The surface this nanobody covers on its target, an ester cyclase from the PVC group of bacteria, consists mainly of one face of a helix near the N-terminus and the edge of a neighbouring β-strand. All structures and outcomes here come from computation, so the verdicts reflect predicted interfaces rather than measured affinities.

Target sequence: MSEANKALVRRYYAEAMGDLSGIGQLVTNTFVDHHMPPDLPPGPEGVRRFFKDVLGGIFSGLKIEIEFMLAEGDKVDCHFVVTVKHIGDFGDIKARGNVIHLPAISTFRIENGKLAEAWEIYDKDSLLQQMRA

Starting nanobody: QVQLQESGGGLVQAGGSLRLSCAASGRISSMNEMGWYRQAPGKERELVATIIADWIIEYADSVRGRFTIARDNAKNTVYLQMNSLNPEDTAVYYCNALPYSSSSPESDSYWGQGTQVTVSS

Structure prediction before any mutation:
Amino acid sequence: MSEANKALVRRYYAEAMGDLSGIGQLVTNTFVDHHMPPDLPPGPEGVRRFFKDVLGGIFSGLKIEIEFMLAEGDKVDCHFVVTVKHIGDFGDIKARGNVIHLPAISTFRIENGKLAEAWEIYDKDSLLQQMRA
Amino acid sequence: QVQLQESGGGLVQAGGSLRLSCAASGRISSMNEMGWYRQAPGKERELVATIIADWIIEYADSVRGRFTIARDNAKNTVYLQMNSLNPEDTAVYYCNALPYSSSSPESDSYWGQGTQVTVSS
């Protein structure tokens, strides 16, 4: 069961960074990521809007190297480094094409073989410093 | 139906390099997880590296920094570049492909026949 839950997390990131067409098979209709803007709808539509419209307006060329995952019960904790290119303005920070390497941690709750809930932590100061470099 | 063909194994000195290839035929796309596992005598098969498309990558801790997985999506072929080999890397290396709808890599994967890698001291 834990290897299946880890595989589900890998597929989620692959779809999120691809064309998002398969995301409806990976997340529940009530899926909530607590780090996403609260005005997005739950479930696949919220995920699609977040990656396509919110993140896609700021970053491109996303790649993830997973450092490790821990799985217990209905939870998976994923430690990874995301690499992105800064392509869209973020507040008063102008995009200059910087390549950003950002360590992050995501935790997912799985329900009936789909992602139901997520939490995210990353080093925002490091992100801002790399964007301004 | 998916068939996997590994190549590139062999005998190499410690510190040396090998490059494994795995060609997939049948119904498989860039969004299917492919990867490499290995099994040493008397040990369980263990993950070495996985890749989806060319943007989601995972390595076992024991190989991180020494091995690189890559994928040619047009050819449905994955590669494992193995550098700085040591005797503990000696094992049969298996390529796998996980059907997209599958939830269990070990029970649901298509597996190759394996290729032997032997690292002498």

Numbering runs sequentially along each chain, without an antibody scheme. At the start, the binder's CDR2 pairs backbone to backbone with target Ile64 and Ile66, while binder Glu33 and Glu58 form salt bridges with target Arg10. Each trial mutates the working design, the best so far, and is compared with it. Mutations are discarded unless described as carried forward.

Trial 1. Is binding to the target preserved in the Leu98Ser+Ser102Thr variant?

Prediction: No, it is greatly reduced. In CDR3, Leu98 only grazes target Ala7 and Arg11, while the backbone of Ser102 hydrogen-bonds to Arg11. The variant has no reliable docked pose, and neither mutation can be singled out.

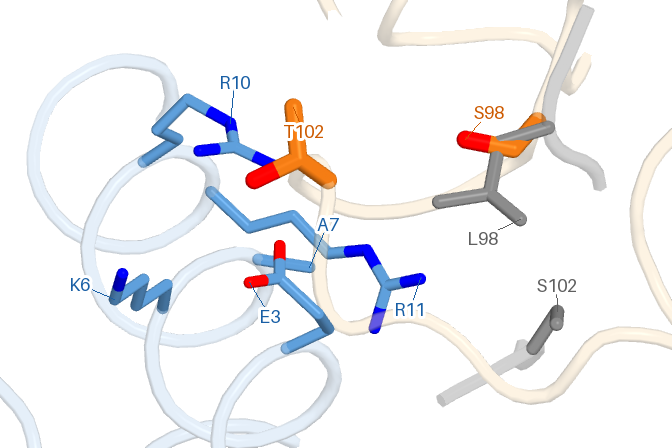
Leu98Ser+Ser102Thr laid onto the earlier pose near target Ala7, Arg10 and Arg11, with old side chains gray, new ones orange and target residues blue. These views use one predicted model apiece and draw its polar contacts as dashes; the discussion ignores those that don't recur across predictions.

Trial 2. How does Trp55Ile change binding?

Prediction: It boosts binding. Trp55 in CDR2 lies against target Met17, Gly18 and Lys63 and hydrogen-bonds to the Ala14 backbone. Isoleucine keeps only the Met17 contact and the backbone pairing with Ile64, while binder Ile56 gains contact with target Arg10. A smaller hydrophobic side chain may let the loop settle better. The mutation is carried forward.

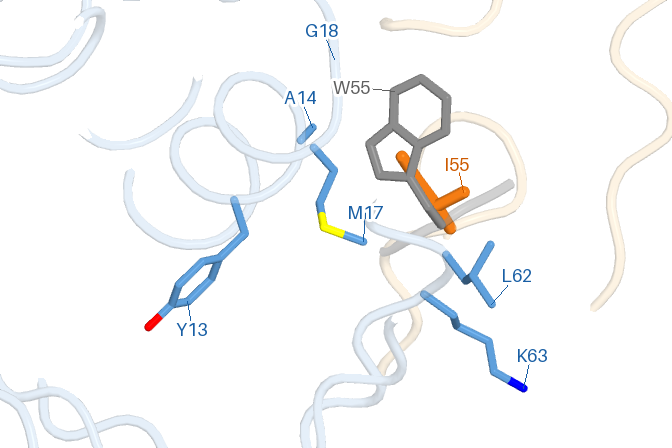
Trp55Ile beside target Ala14, Met17, Gly18 and Lys63.

Trial 3. Tighter or looser binding after Ile55Ala+Ser103Asn?

Prediction: Much looser. No dependable pose emerges. Alanine may be too short to cover target Met17 as Ile55 does, whereas Ser103 in CDR3 merely brushes target Ala4. That suggests position 55, without isolating it.

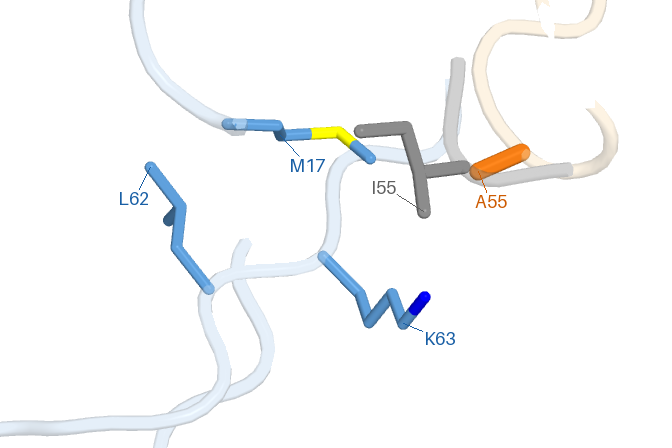
Ile55Ala beside target Met17, Leu62 and Lys63.

Trial 4. Does Ile56Val leave binding better or worse than in the working design?

Prediction: Far better. Valine keeps this CDR2 position against target Arg10, Tyr13 and Ala14 but gives up Ile64, and binder Pro105 leaves target Ala4. These losses do not explain the gain. Perhaps one carbon fewer fits more comfortably between helix and strand. The mutation is carried forward.

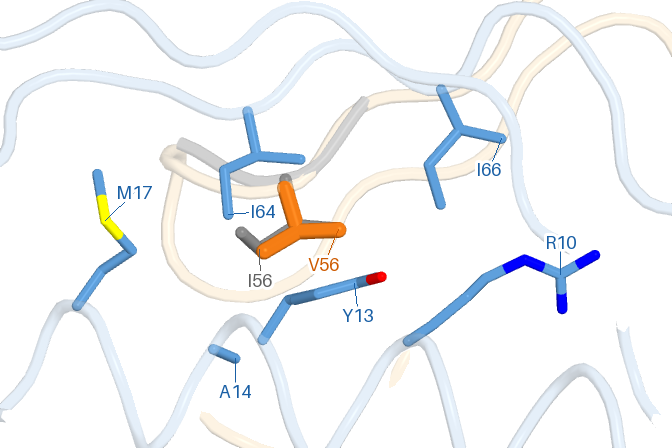
Ile56Val among target Arg10, Tyr13, Ala14, Ile64 and Ile66.

Trial 5. Does the Ile57Phe+Ser103Asn variant preserve binding?

Prediction: No, it falls sharply. Position 57 in CDR2 still pairs with the backbone of target Ile64 and Ile66, and the ring adds contacts with Lys63 and Glu65. Position 103 stays peripheral. The added contacts do not account for the drop, though an aromatic ring may suit these charged neighbours poorly.

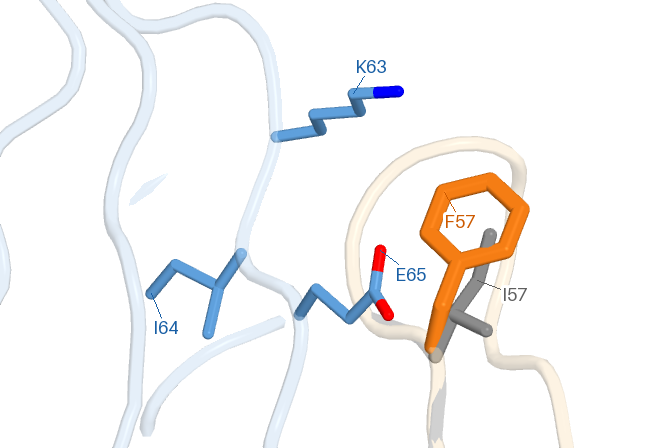
Ile57Phe beside target Lys63, Ile64 and Glu65.

Trial 6. What does Ser101Gly do to binding?

Prediction: It erodes binding. Ser101 in CDR3 rests against target Arg11 and makes a backbone hydrogen bond with Leu8. Glycine loses that bond and hardly reaches Arg11, possibly because it makes the loop more flexible.

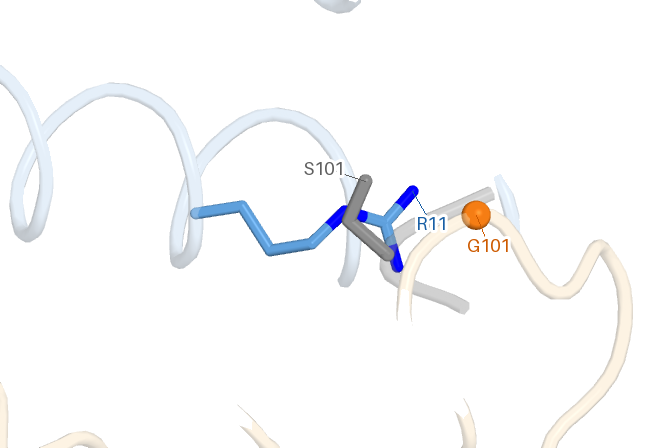
Ser101Gly near target Arg11, with the old binder laid onto the new pose.

Trial 7. Is binding tighter or looser with Tyr59Ile+Ser104Gly?

Prediction: Far looser. Tyr59, at the end of CDR2, lies against target Glu65, while Ser104 in CDR3 only skims target Ala4. The variant cannot be placed with confidence. Either the lost ring or a more mobile CDR3 could be responsible.

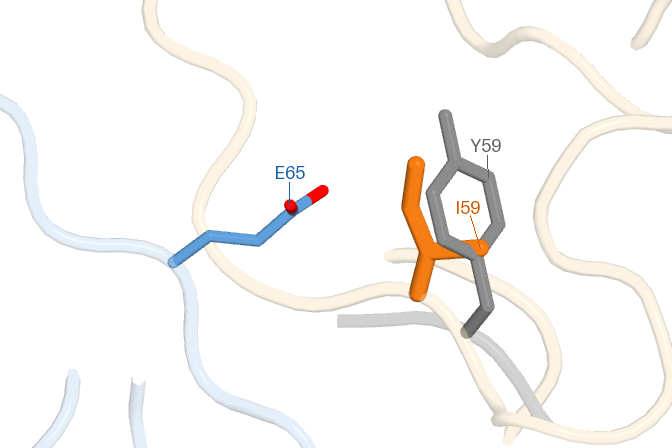
Tyr59Ile beside target Glu65.

Trial 8. Does Tyr59Leu alone bind better or worse than the working design?

Prediction: Much worse. Again there is no trustworthy pose, this time from a single mutation. Both aliphatic replacements fare badly, suggesting that tyrosine's flat ring or polar tip matters beside target Glu65.

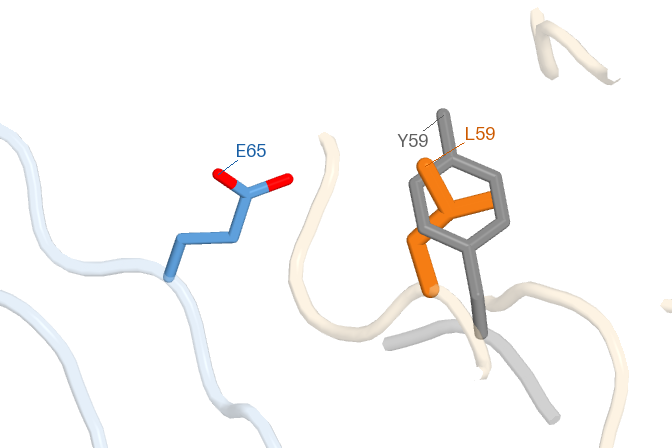
Tyr59Leu beside target Glu65.

Trial 9. Is binding preserved with Ser102Tyr+Ser103Asp?

Prediction: No, it is reduced. Both CDR3 serines make only glancing contacts in the working design. Tyr102 reaches target Leu8, Arg11 and Leu26, but Asp103 finds no steady partner and binder Pro105 leaves target Glu3. The loop may shift at a cost that outweighs the new packing.

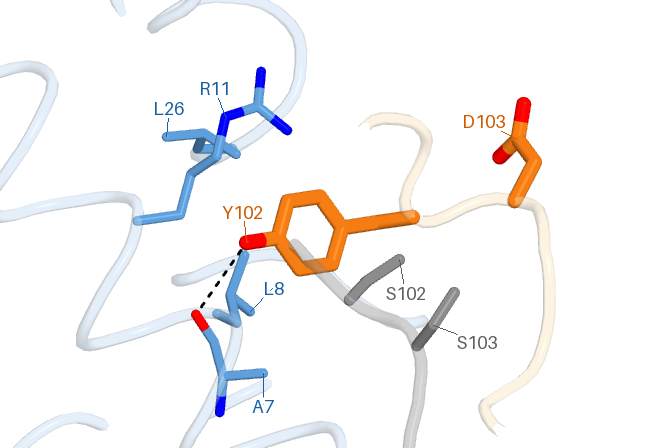
Ser102Tyr+Ser103Asp near target Ala7, Leu8, Arg11 and Leu26, with the old binder laid onto the new pose.

Trial 10. How does Val56Leu+Ile57Thr affect binding?

Prediction: It erodes binding severely. Val56 sits against target Arg10, Tyr13 and Ala14, and Ile57 pairs with the target strand. The variant yields no credible pose. Leucine might crowd a site where valine outperforms isoleucine, but this trial cannot separate the mutations.

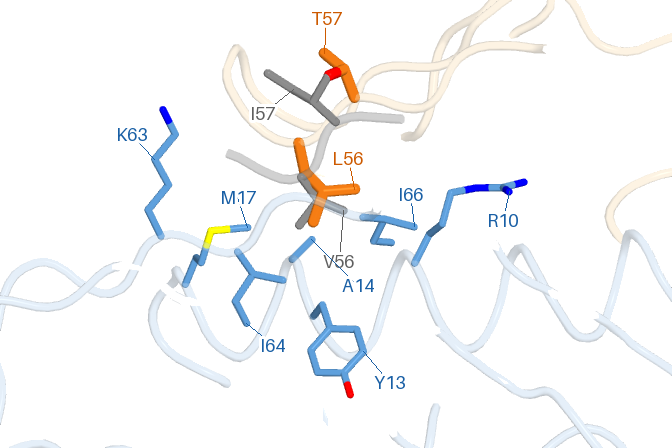
Val56Leu+Ile57Thr among target Arg10, Tyr13, Ala14, Ile64 and Ile66.

Trial 11. Tighter or looser binding after Glu58Asn?

Prediction: Looser. Asparagine keeps this CDR2 position against target Ile66 but, being shorter and neutral, loses the salt bridge with Arg10. Binder Tyr59 also leaves target Glu65. The missing charge pair is the likeliest cause.

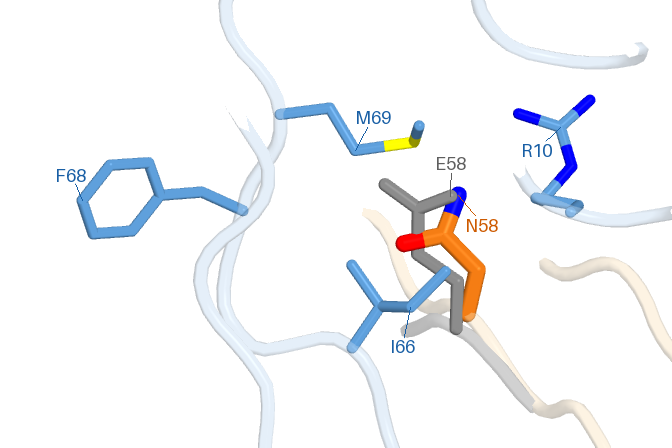
Glu58Asn beside target Arg10, Ile66 and Met69.

Trial 12. Does Glu33Gln+Ser103Gly leave binding better or worse?

Prediction: Worse. In CDR1, the salt bridge from Glu33 to target Arg10 becomes a neutral hydrogen bond, and position 103 loses its faint contacts. The mutations are not separated, but the result fits a preference for acidic partners around Arg10.

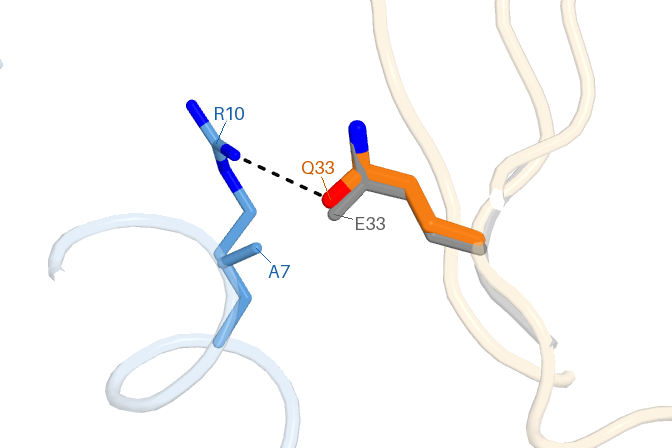
Glu33Gln beside target Ala7 and Arg10.

Trial 13. Does binding hold up in the Ser102Ile+Pro105Ser variant?

Prediction: No, it weakens. Ile102 leans on target Arg11, which the serine does not, but Ser105 loses proline's contact with target Glu3. Removing proline's rigid ring may also loosen CDR3, although either mutation could contribute.

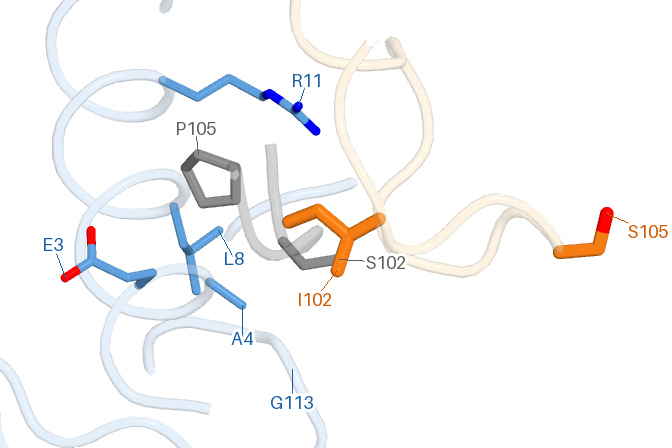
Ser102Ile+Pro105Ser near target Glu3, Ala4, Leu8 and Arg11.

Trial 14. How does Leu98Gly change binding?

Prediction: It erodes binding greatly. Leu98 scarcely meets target Ala7, and glycine has no steady contact. Yet binder Glu33 loses its salt bridge with target Arg10, Val56 trades Arg10 for Ile64 and Ile66, and Pro105 leaves Glu3. Leucine probably supports the surrounding binder loops, which would also fit trial 1.

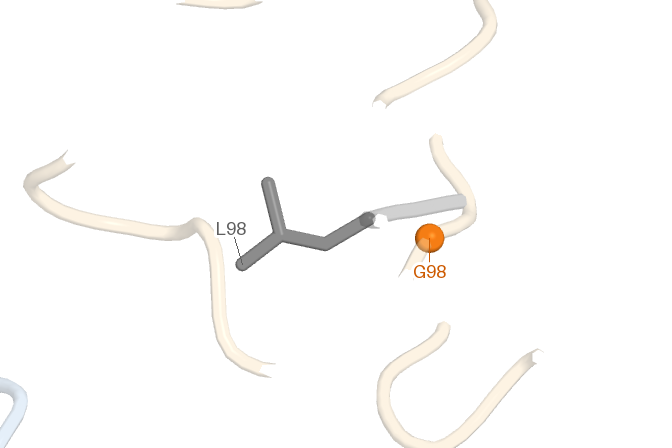
Leu98Gly with the old binder laid onto the new pose and no target residue close enough to be drawn.

Trial 15. Is binding tighter or looser with Ile57Lys+Ser103Asn?

Prediction: Neither, really. Lys57 retains the backbone pairing with target Ile64 and Ile66, and Asn103 stays marginal. Binder Asp54 gains a salt bridge with target Lys63, without a net benefit. Trial 5 differs only in having phenylalanine at 57, which points to that ring as the liability there.

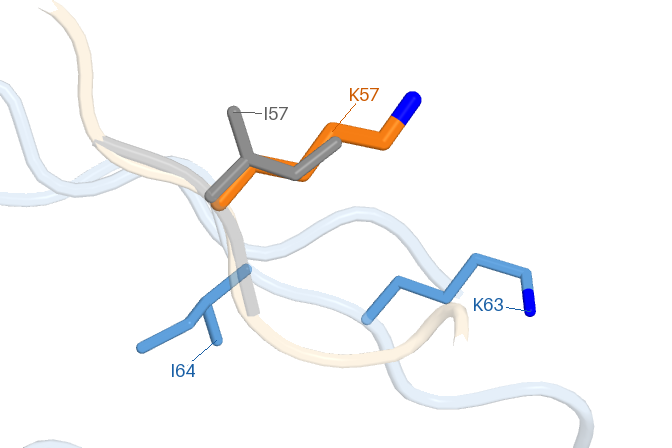
Ile57Lys beside target Lys63 and Ile64.

Trial 16. Does Ile57Thr alone leave binding better or worse than in the working design?

Prediction: Worse. Threonine keeps the strand pairing and adds a hydrogen bond to the backbone of target Ile64, and binder Asp54 again pairs with target Lys63. However, binder Val56 slips from target Arg10 toward Ile66, and Pro105 leaves Glu3, perhaps reflecting a less favourable seating. The larger drop in trial 10 suggests that Val56Leu adds its own penalty.

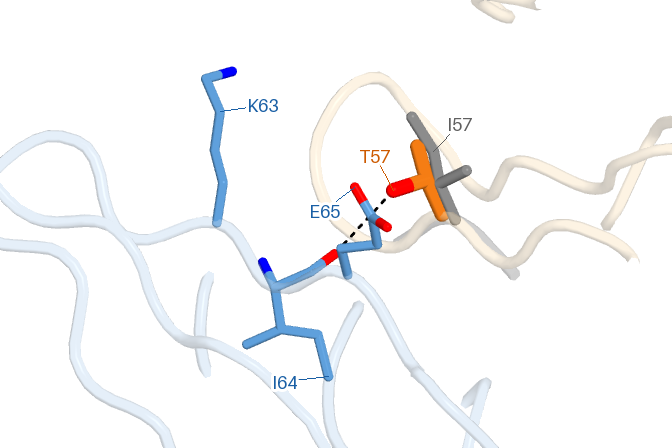
Ile57Thr beside target Lys63, Ile64 and Glu65.

Trial 17. Is binding preserved in the Thr50Tyr+Ser101Glu variant?

Prediction: No, it is much reduced. In CDR2, Thr50 only grazes target Arg10, whereas tyrosine presses against it and forms a hydrogen bond. Meanwhile, binder Val56 loses Arg10, and Glu101 gives up serine's bond to target Leu8 without forming a salt bridge to Arg11. Crowding at 50 and disturbance of CDR3 are both plausible.

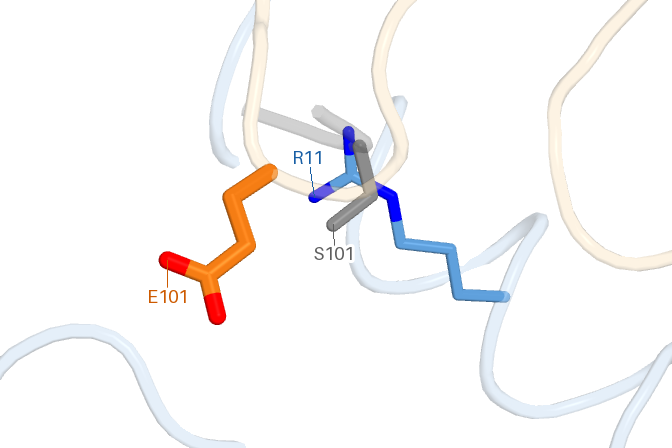
Ser101Glu near target Arg11, with the old binder laid onto the new pose.

Trial 18. What does Thr50Ile+Tyr100Arg do to binding?

Prediction: It boosts binding. Ile50 turns a glancing contact with target Arg10 into packing, although binder Val56 lets go of that residue. In CDR3, Tyr100 has no steady contact in the working design. The long, positively charged Arg100 forms a salt bridge with target Glu15 and hydrogen-bonds to Ser21, while its backbone bonds to Arg11. Either mutation may help, and both are carried forward.

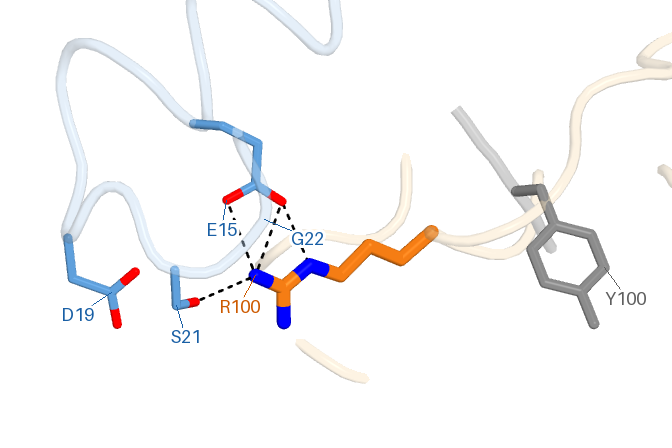
Tyr100Arg near target Glu15, Asp19, Ser21 and Gly22, with the old binder laid onto the new pose.

The best design overall carries Thr50Ile+Trp55Ile+Ile56Val+Tyr100Arg. Its interface is modelled with confidence, and it is predicted to bind far better than the starting nanobody.

Final nanobody: QVQLQESGGGLVQAGGSLRLSCAASGRISSMNEMGWYRQAPGKERELVAIIIADIVIEYADSVRGRFTIARDNAKNTVYLQMNSLNPEDTAVYYCNALPRSSSSPESDSYWGQGTQVTVSS

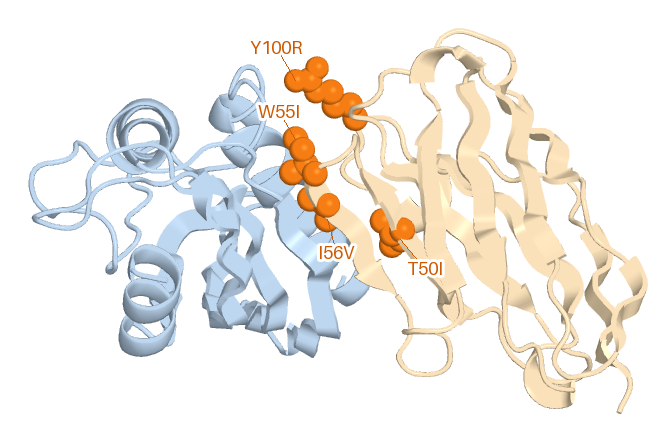
The final complex, with the target pale blue, the binder pale orange and the side chains that differ from the start as orange spheres.

The predictions favor a binder that pairs its CDR2 backbone with target Ile64 and Ile66 and fills the space beside the helix with compact hydrophobic side chains: isoleucine at 55 against target Ala14 and Met17, and valine at 56 against Tyr13 and Ala14. Position 57 accepts isoleucine or, in the combination tried, lysine. Target Arg10 is best met by glutamates at binder positions 33 and 58, and target Glu65 by binder Tyr59 and the framework's Arg64. Isoleucine at 50 and arginine at 100 are favored together, engaging target Arg10 and Glu15 respectively.

The predictions argue against larger side chains at 56, tryptophan at 55, phenylalanine or threonine at 57, aliphatic replacements for Tyr59, and neutralizing the acids around target Arg10. They also favor keeping Leu98 and Ser101 in CDR3, where glycine is costly even when the original residue makes little direct contact.